Student: Which surface does this minibinder cover on its target, the tetratricopeptide TPR_2 repeat protein-like protein from Marinobacter?

The target sequence: MEKINNDTRFFSRLWTVVWGSLFGLMLTGCAAFSAQEPSVDAGQSSDMIISCSDVIQPEHQVELDAIDGLIESRRYYAGLAKLESLSFDTQAHWLRWAQLLGQVDQLAHSEKIFRAVAGECGSYKAYHGLGVVYVKQQKLDRAVEILSTAKDLAPADASVRNDYGYALMRIGRYDRAAFELRTAFELSEGNASSRQNMIAAYYLVGGDASLSNLQREVGMTDDQIQRGRALARTLLEEAP

The 73-residue starting binder: MKTFEELKKEIDDLSIEEKIELEELLFEELDEEDEEGDHGFPAWRGGMNGELSSYPSVMKALPRLLKALKEKK

The two are predicted to dock like this:
């Protein structure tokens, strides 16, 4: 469920118009004053005492598992509320907070937290999350840069490879995207999300001939091929 | 009838408790086709202002559910 590409549908059908409007509205709202306060107050950053601990005690495991269950069932506001009632004793608490903020569309706040965790802890999960936030913000060059860092730190993480390859595809680097997405597909043992992205990248590289070769090599259904081709066509229509 | 921006403003005006209740009701509105069509994007997504609002079944239900939540008060 967490690997659904709803963000693509949201982005392609509703998001482009809505995000442009939302950014305009934030320039006129009280959020502009709040943004100035954080830039003036480095102490607000110091009030955010990040834990880099990877030690997960049993009570942490129980509460983090509960949060993950809410995320898996797409109960993001419930997960955010529950998490904010806890003490953030581990890096995992901070990472879940930043993720949930992004999932309830508080992208600027999510970015701030992921940046702080990345700076304090240097973990690939923080870089990965920051890269995803940049994709959601349409800051694709920044996303590729940060996701490349996450990939270098965790080259065998299938989700990192998938998201890096997707960002590469969005900026038109189709050959490199195909490589990364094929790697993600193999690392995830055929995950459907990576499969669709991989097919889209292969189409962008070499059209239907490339897809015929891939289908023969990997053994995909015609429906899977059609879904990946459709994604590739959508990305071409949205390309600058 | 209402644009997504008008619906989003109504959602944003809800209390956290009302937002949580809306999430529960929207989860029940997801149909099998919408769940199966979501492949190939970054692993995590926004809530009602992000991923869920991209499902046709959710967008169809939102005005009715928002009205029902307001009438409970």
């Amino acid at each position: 469920m967490e690997k659904i590409n709803n963000d693509t549908r949201f982005f392609s059908r509703l998001w482009t118009v809505v995000w442009g409007s939302l950014f305009g509205l934030m320039l006129t709202g009280c959020a502009a004053f709040s943004a100035q306060e954080p830039s003036v107050d480095a102490g607000q950053s110091s009030d955010m005492i990040i834990s880099c601990s990877d030690v997960i005690q049993p009570e942490h495991q129980v509460e983090l598992d509960a949060i993950d269950g809410l995320i898996e069932s797409r109960r993001y506001y419930a997960g955010l509320a529950k998490l904010e009632s806890l003490s953030f004793d581990t890096q995992a608490h901070w990472l879940r907070w930043a993720q949930l903020l992004g999932q309830v569309d508080q992208l600027a706040h999510s970015e701030k937290i992921f940046r702080a965790v990345a700076g304090e802890c240097g973990s690939y999960k923080a870089y990965h999350g920051l890269g995803v936030v940049y994709v959601k913000q349409q800051k694709l060059d920044r996303a590729v840069e940060i996701l490349s860092t996450a990939k270098d730190l965790a080259p065998a993480d299938a989700s990192v490879r998938n998201d890096y390859g997707y960002a590469l595809m969005r900026i038109g680097r189709y050959d490199r995207a195909a490589f990364e997405l094929r790697t993600a597909f193999e690392l995830s043992e055929g995950n459907a999300s990576s499969r669709q992205n991989m097919i889209a990248a292969y189409y962008l590289v070499g059209g239907d001939a490339s897809l015929s070769n891939l289908q023969r090599e990997v053994g995909m259904t015609d429906d899977q091929i059609q879904r990946g081709r459709a994604l590739a066509r959508t990305l071409l229509e949205e390309a600058p | 009838m209402k644009t997504f921006e008008e619906l989003k403003k109504e959602i944003d005006d809800l209390s956290i408790e009302e937002k949580i209740e809306l999430e529960e009701l929207l989860f029940e509105e997801l149909d099998e086709e919408d769940e199966e069509g979501d492949h190939g994007f970054p692993a995590w997504r926004g809530g009602m202002n992000g991923e869920l609002s991209s499902y046709p079944s959710v967008m169809k239900a939102l005005p009715r559910l928002l009205k029902a939540l307001k009438e409970k008060k």

Tutor: It covers two neighbouring patches. The binder's second helix lies against target residues Ser73 to Ala78. The loop that follows places binder Trp44 among target helices bearing Gln103, Phe114 and Val132. All structures and outcomes here are computed, not measured, with each replacement judged by how a prediction model rates the interface.

Student: What do His39Gly and Phe41Ser do in that loop?

Tutor: This mutant outperforms the start in silico and becomes the current lead. Both old rings only graze the target near its Gln196 and Asn197. With smaller residues the binder shifts, its Gly40 backbone hydrogen-bonding to target Tyr166 and its Glu51 forming a salt bridge with target Lys136. Removing bulk may let the loop settle, though neither replacement can be credited separately.

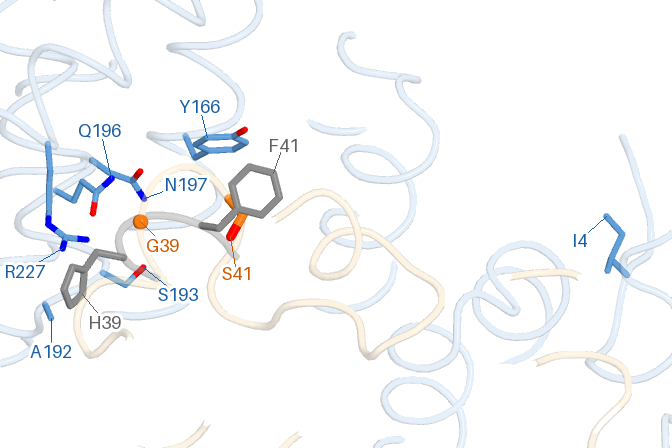
Phe41Ser and His39Gly near target Tyr166, Gln196 and Asn197, with old side chains gray, new ones orange and target residues blue. Each close-up shows one of several predicted models, with close polar atoms joined by dashes; the text counts only contacts that most of the models share.

Student: And Gly46Pro, further along the loop?

Tutor: It is more likely to bind, by the model, and is kept. Neither residue makes much contact, but the binder moves, gaining backbone hydrogen bonds to target Gln196 and Asn162 while losing the one to Tyr166 and some valine packing. Proline restricts the backbone, so it may steady a useful loop shape.

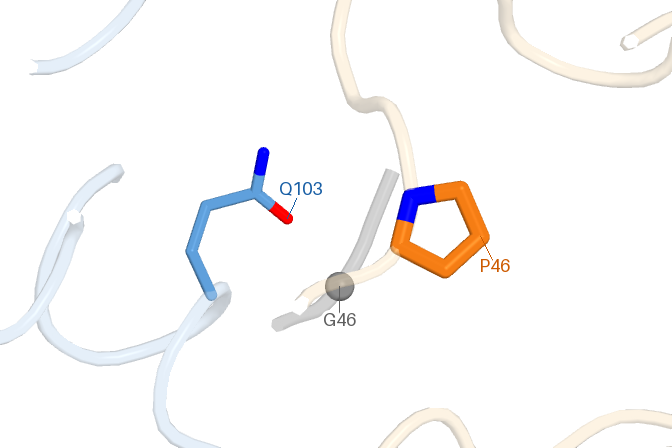
Gly46Pro beside target Gln103.

Student: How about Asp38Met with Asn49Gln, both in the loop?

Tutor: The pair underperforms in silico and is dropped. Gln49 preserves the hydrogen bond to target Tyr77, but the binder shifts and its residues 38 and 39 lose their backbone bonds to target Gln196, which plausibly explains the decline.

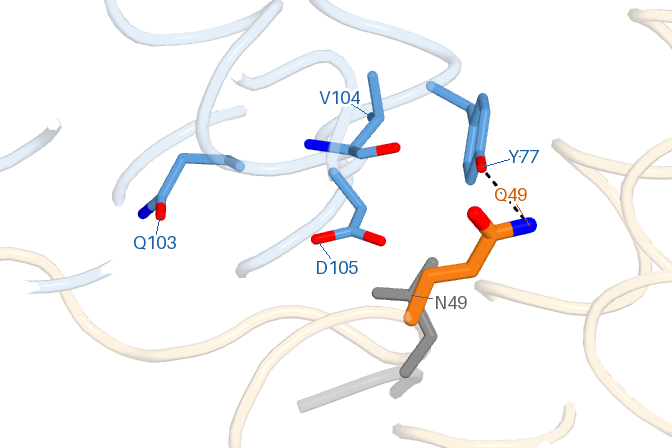
Asn49Gln near target Tyr77, Gln103 and Asp105.

Student: What happens with Glu23Ile in the second helix?

Tutor: That mutant is far less likely to bind, by the model, so the current lead stands. Binder Glu23 hydrogen-bonds to the backbone of target Tyr76, Tyr77 and Ala78. A carboxylate suits exposed backbone NH groups, whereas isoleucine's side chain cannot accept such bonds. An anchor is probably lost, although the model cannot place this mutant reliably.

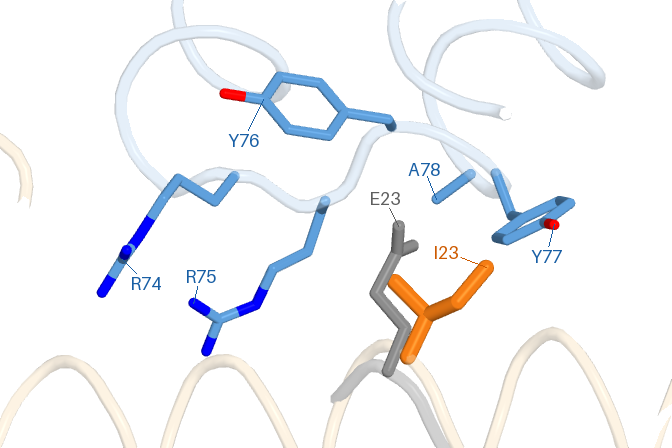
Glu23Ile laid onto the earlier design's pose, beside target Arg74 through Ala78.

Student: What about Pro42Leu and Ala43Ser in the loop?

Tutor: Together they outperform the current lead in silico, and both are carried forward. Binder Pro42 rests on target Asn162 and Ser193, while Leu42 reaches Val135, Asp163 and Tyr166, a partly hydrophobic surface suited to leucine. Binder Ala43 makes little contact, but Ser43 sits against target Ser159 and hydrogen-bonds to Asp163 through both hydroxyl and backbone. The preceding stretch of loop also rearranges, releasing target Gln196 and bonding to Ser193. Either replacement could drive the gain.

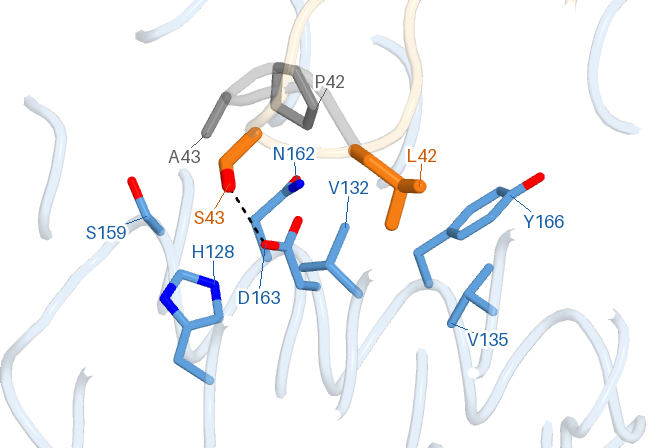
Pro42Leu and Ala43Ser among target Val135, Ser159, Asp163 and Tyr166.

Student: And the loop replacements Arg45Trp and Met48Lys?

Tutor: They underperform badly in silico and are discarded. Despite their like charges, binder Arg45 lies against target Arg74, and it hydrogen-bonds to target Glu72, Tyr76 and Gln103. Trp45 instead moves onto target Val132 and Lys136, perhaps crowding binder Trp44, which loses target Val133. Meanwhile, Lys48 gives up methionine's hydrophobic contact with target Tyr77, so the blame may be shared.

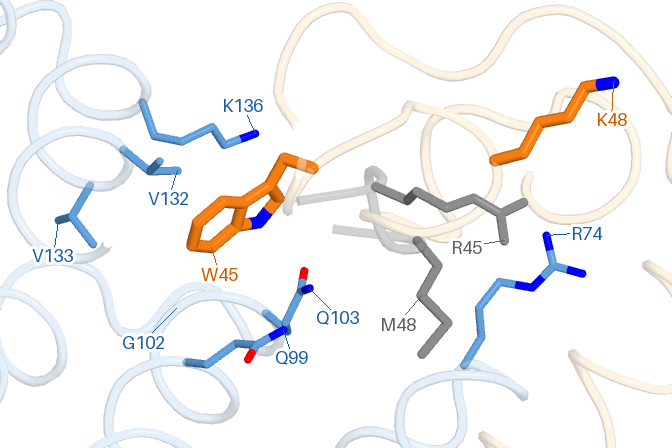
Arg45Trp and Met48Lys with target Arg74, Gln103, Val132 and Lys136.

Student: What if the loop carries Asp38Glu, Arg45Gly and Asn49Ile?

Tutor: By the model, it is less likely to bind, and none is kept. Glu38 gains a salt bridge to target Arg74. Gly45 retains its backbone bonds but loses arginine's contacts with target Glu72 and Arg74. Ile49 trades hydrogen bonds for packing against target Tyr77, which binder Met48 leaves. The losses seem to outweigh the gains.

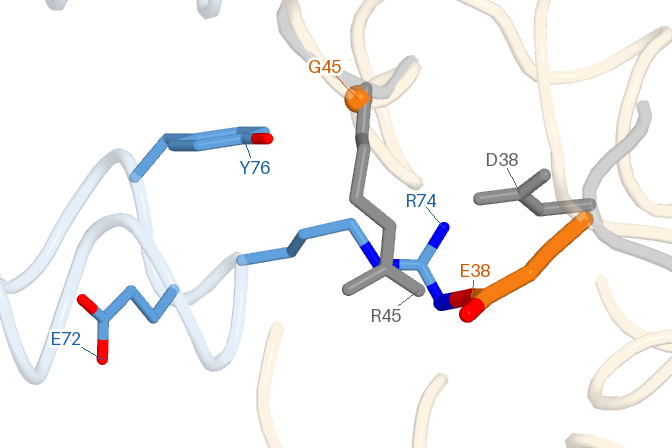
Arg45Gly and Asp38Glu near target Glu72, Arg74 and Tyr76.

Student: How does Asp38Glu fare with its neighbour Gly37Leu?

Tutor: It performs about the same in silico, leaving the current lead in place. Leu37 just brushes target Arg74, and residue 38 swaps a glancing contact there for one with target Ser193. Neither appears to contribute much.

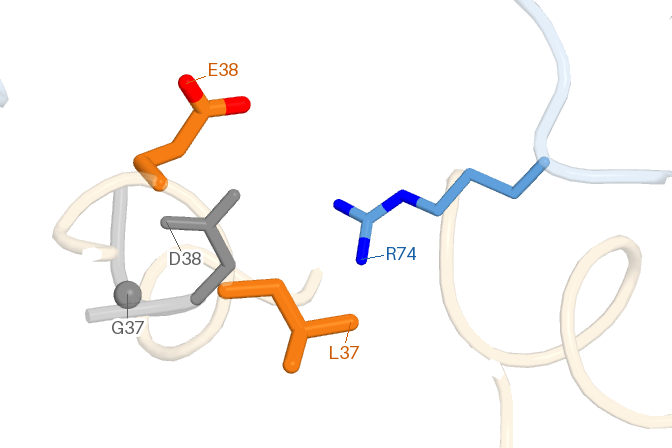
Asp38Glu and Gly37Leu near target Arg74.

Student: And Asp38Glu with Ile16Met and Glu24Asp in the second helix?

Tutor: The mutant is about as likely to bind, by the model, and is not adopted. Met16 covers target Tyr77 as isoleucine does, Asp24 preserves the salt bridge to target Arg75, and Glu38 finds no lasting partner. The interface chemistry hardly changes.

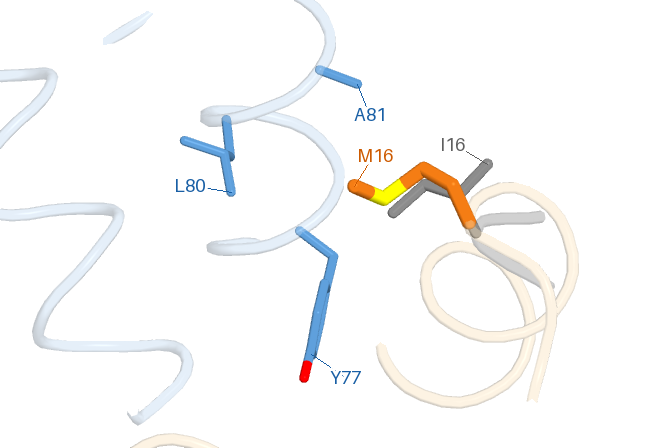
Ile16Met beside target Tyr77, Leu80 and Ala81.

Student: What comes of Gly39Asn, Ser43Leu and Gly50Asn in the loop?

Tutor: This combination underperforms by a wide margin in silico and is set aside. Leu43 keeps the backbone bond to target Asp163 but lacks serine's hydroxyl bond, and binder Ser41 loses a hydrogen bond to target Asn197. The new asparagines only skim the surface. Lost polar bonds may be responsible, as may lost glycine flexibility.

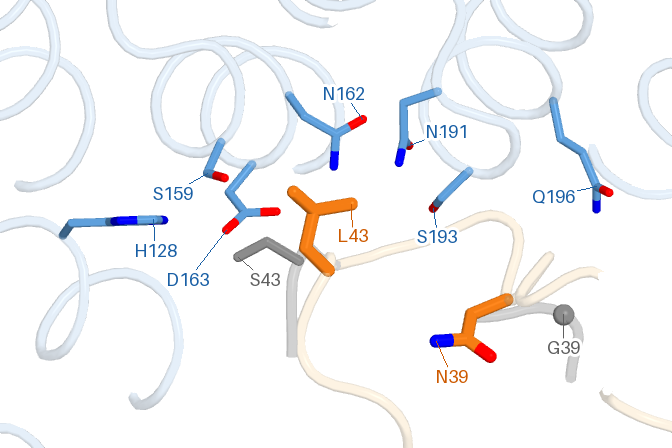
Ser43Leu and Gly39Asn near target Ser159, Asn162, Asp163 and Ser193.

Student: What about Glu23Asp in the helix with Arg45Thr in the loop?

Tutor: The model makes it far less likely to bind, so neither stays. Asp23 still bonds to the target backbone, but the binder shifts and this shorter residue no longer packs against target Tyr76. Thr45 loses arginine's whole network and merely grazes target Gln103. That looks the larger loss, though the two are not separated here.

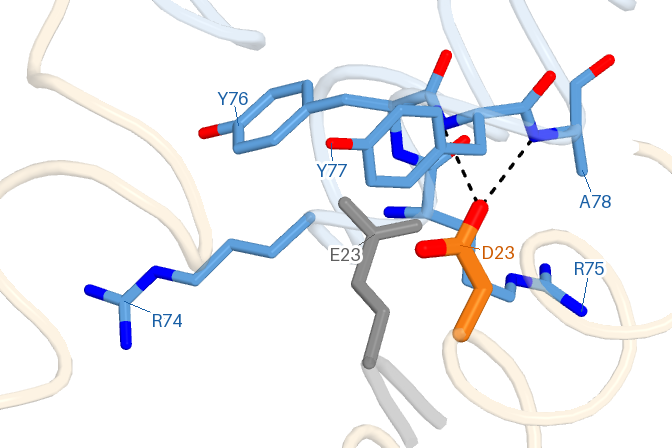
Glu23Asp beside target Arg75, Tyr76, Tyr77 and Ala78.

Student: And Glu23Trp with Glu24Tyr, side by side in the helix?

Tutor: In silico they underperform severely, and the current lead remains. Replacing both acids removes the bonds to the target backbone and the salt bridge to target Arg75. The helix leaves target Tyr77, and binder Trp23 lands on target Trp19, outside the original site. As with isoleucine, this suggests that position 23 needs its carboxylate.

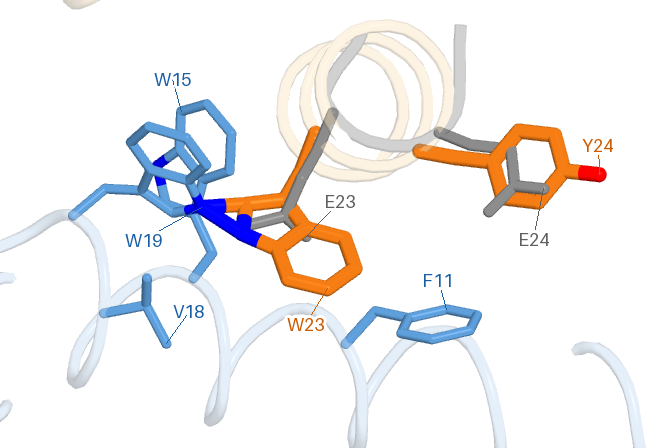
Glu23Trp and Glu24Tyr near target Phe11, Trp15 and Trp19, with the old binder laid onto the new pose.

Student: What do Glu24Gln and Glu28Leu do in the same helix?

Tutor: They leave the design less likely to bind, by the model, and are dropped. Gln24 touches target Arg75 but cannot form the salt bridge, and Leu28 loses a faint contact with that arginine. Negative charge beside it probably helps.

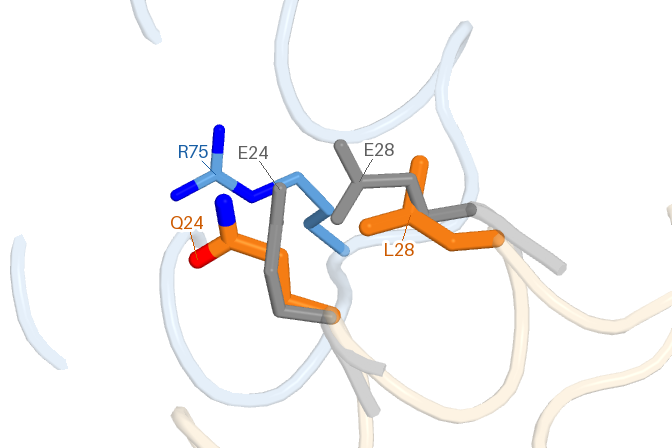
Glu24Gln and Glu28Leu near target Arg75.

Student: How about Asp13Glu in the first helix, with Glu24Asp and Glu33Leu in the second?

Tutor: This mutant outperforms the current lead in silico and takes its place. Asp24 keeps the salt bridge to target Arg75 and adds a backbone hydrogen bond, while binder residues 13 and 33 make no lasting target contact. Binder Lys8 loses a salt bridge to target Asp105, and binder Glu23 its bond to target Ala78. Since Glu24Asp also appears in a neutral mutant, the contacts do not fully explain the gain.

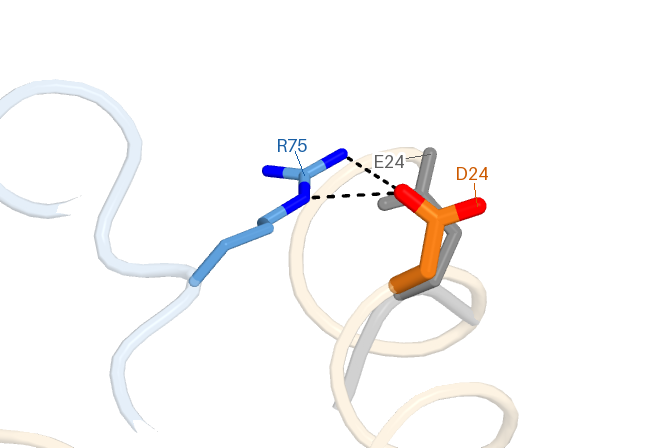
Glu24Asp beside target Arg75.

Student: And Gly40Ala in the loop?

Tutor: It comes out about level in silico, so glycine stays. Both residues hydrogen-bond to target Ser193 through the backbone, and the added methyl seems tolerated.

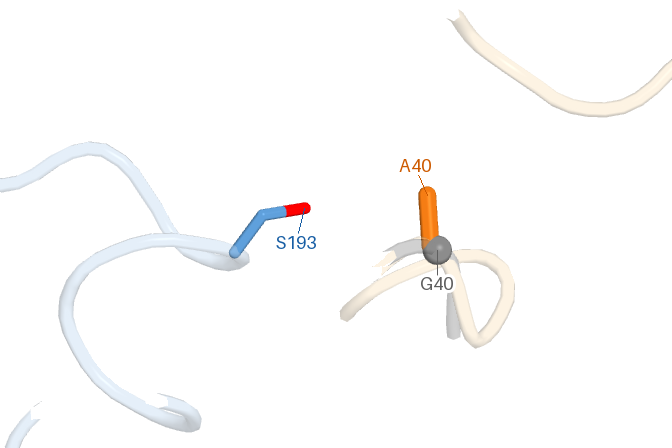
Gly40Ala beside target Ser193.

Student: Which design is best overall?

Tutor: The one combining Asp13Glu, Glu24Asp, Glu33Leu, His39Gly, Phe41Ser, Pro42Leu, Ala43Ser and Gly46Pro. It far outperforms the start in silico, and its interface is confidently predicted.

Its sequence: MKTFEELKKEIDELSIEEKIELEDLLFEELDELDEEGDGGSLSWRPGMNGELSSYPSVMKALPRLLKALKEKK

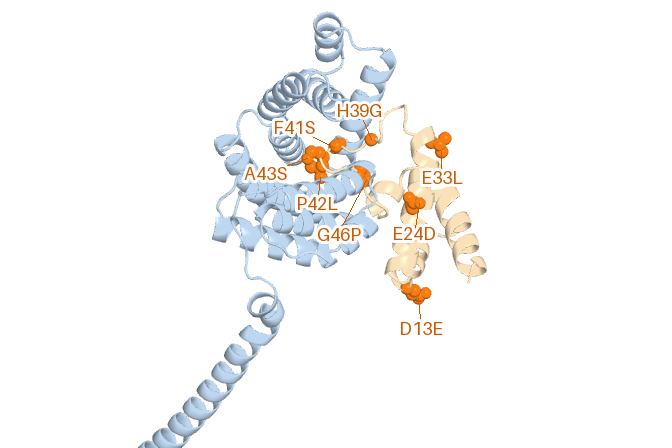
The final complex, with the target pale blue, the binder pale orange and side chains that differ from the start as orange spheres.

Student: So what does this target want from a binder?

Tutor: On the binder's helix, the predictions favor glutamate at 23 for the target backbone at Tyr76 and Tyr77, either acid at 24 for target Arg75, and hydrophobic residues at 16 and 20 against target Tyr77.

In the loop, they favor small residues at 39 to 41, leucine at 42 against target Val135 and Tyr166, serine at 43 for target Asp163, arginine at 45, proline at 46 and methionine at 48. Binder Trp44 packs extensively but is never replaced, so its importance is inferred from structure alone.

They disfavor hydrophobic replacements at 23, removing the charge facing target Arg75, and giving up binder Ser43 or Arg45, though most of these lessons come from mutants with several replacements.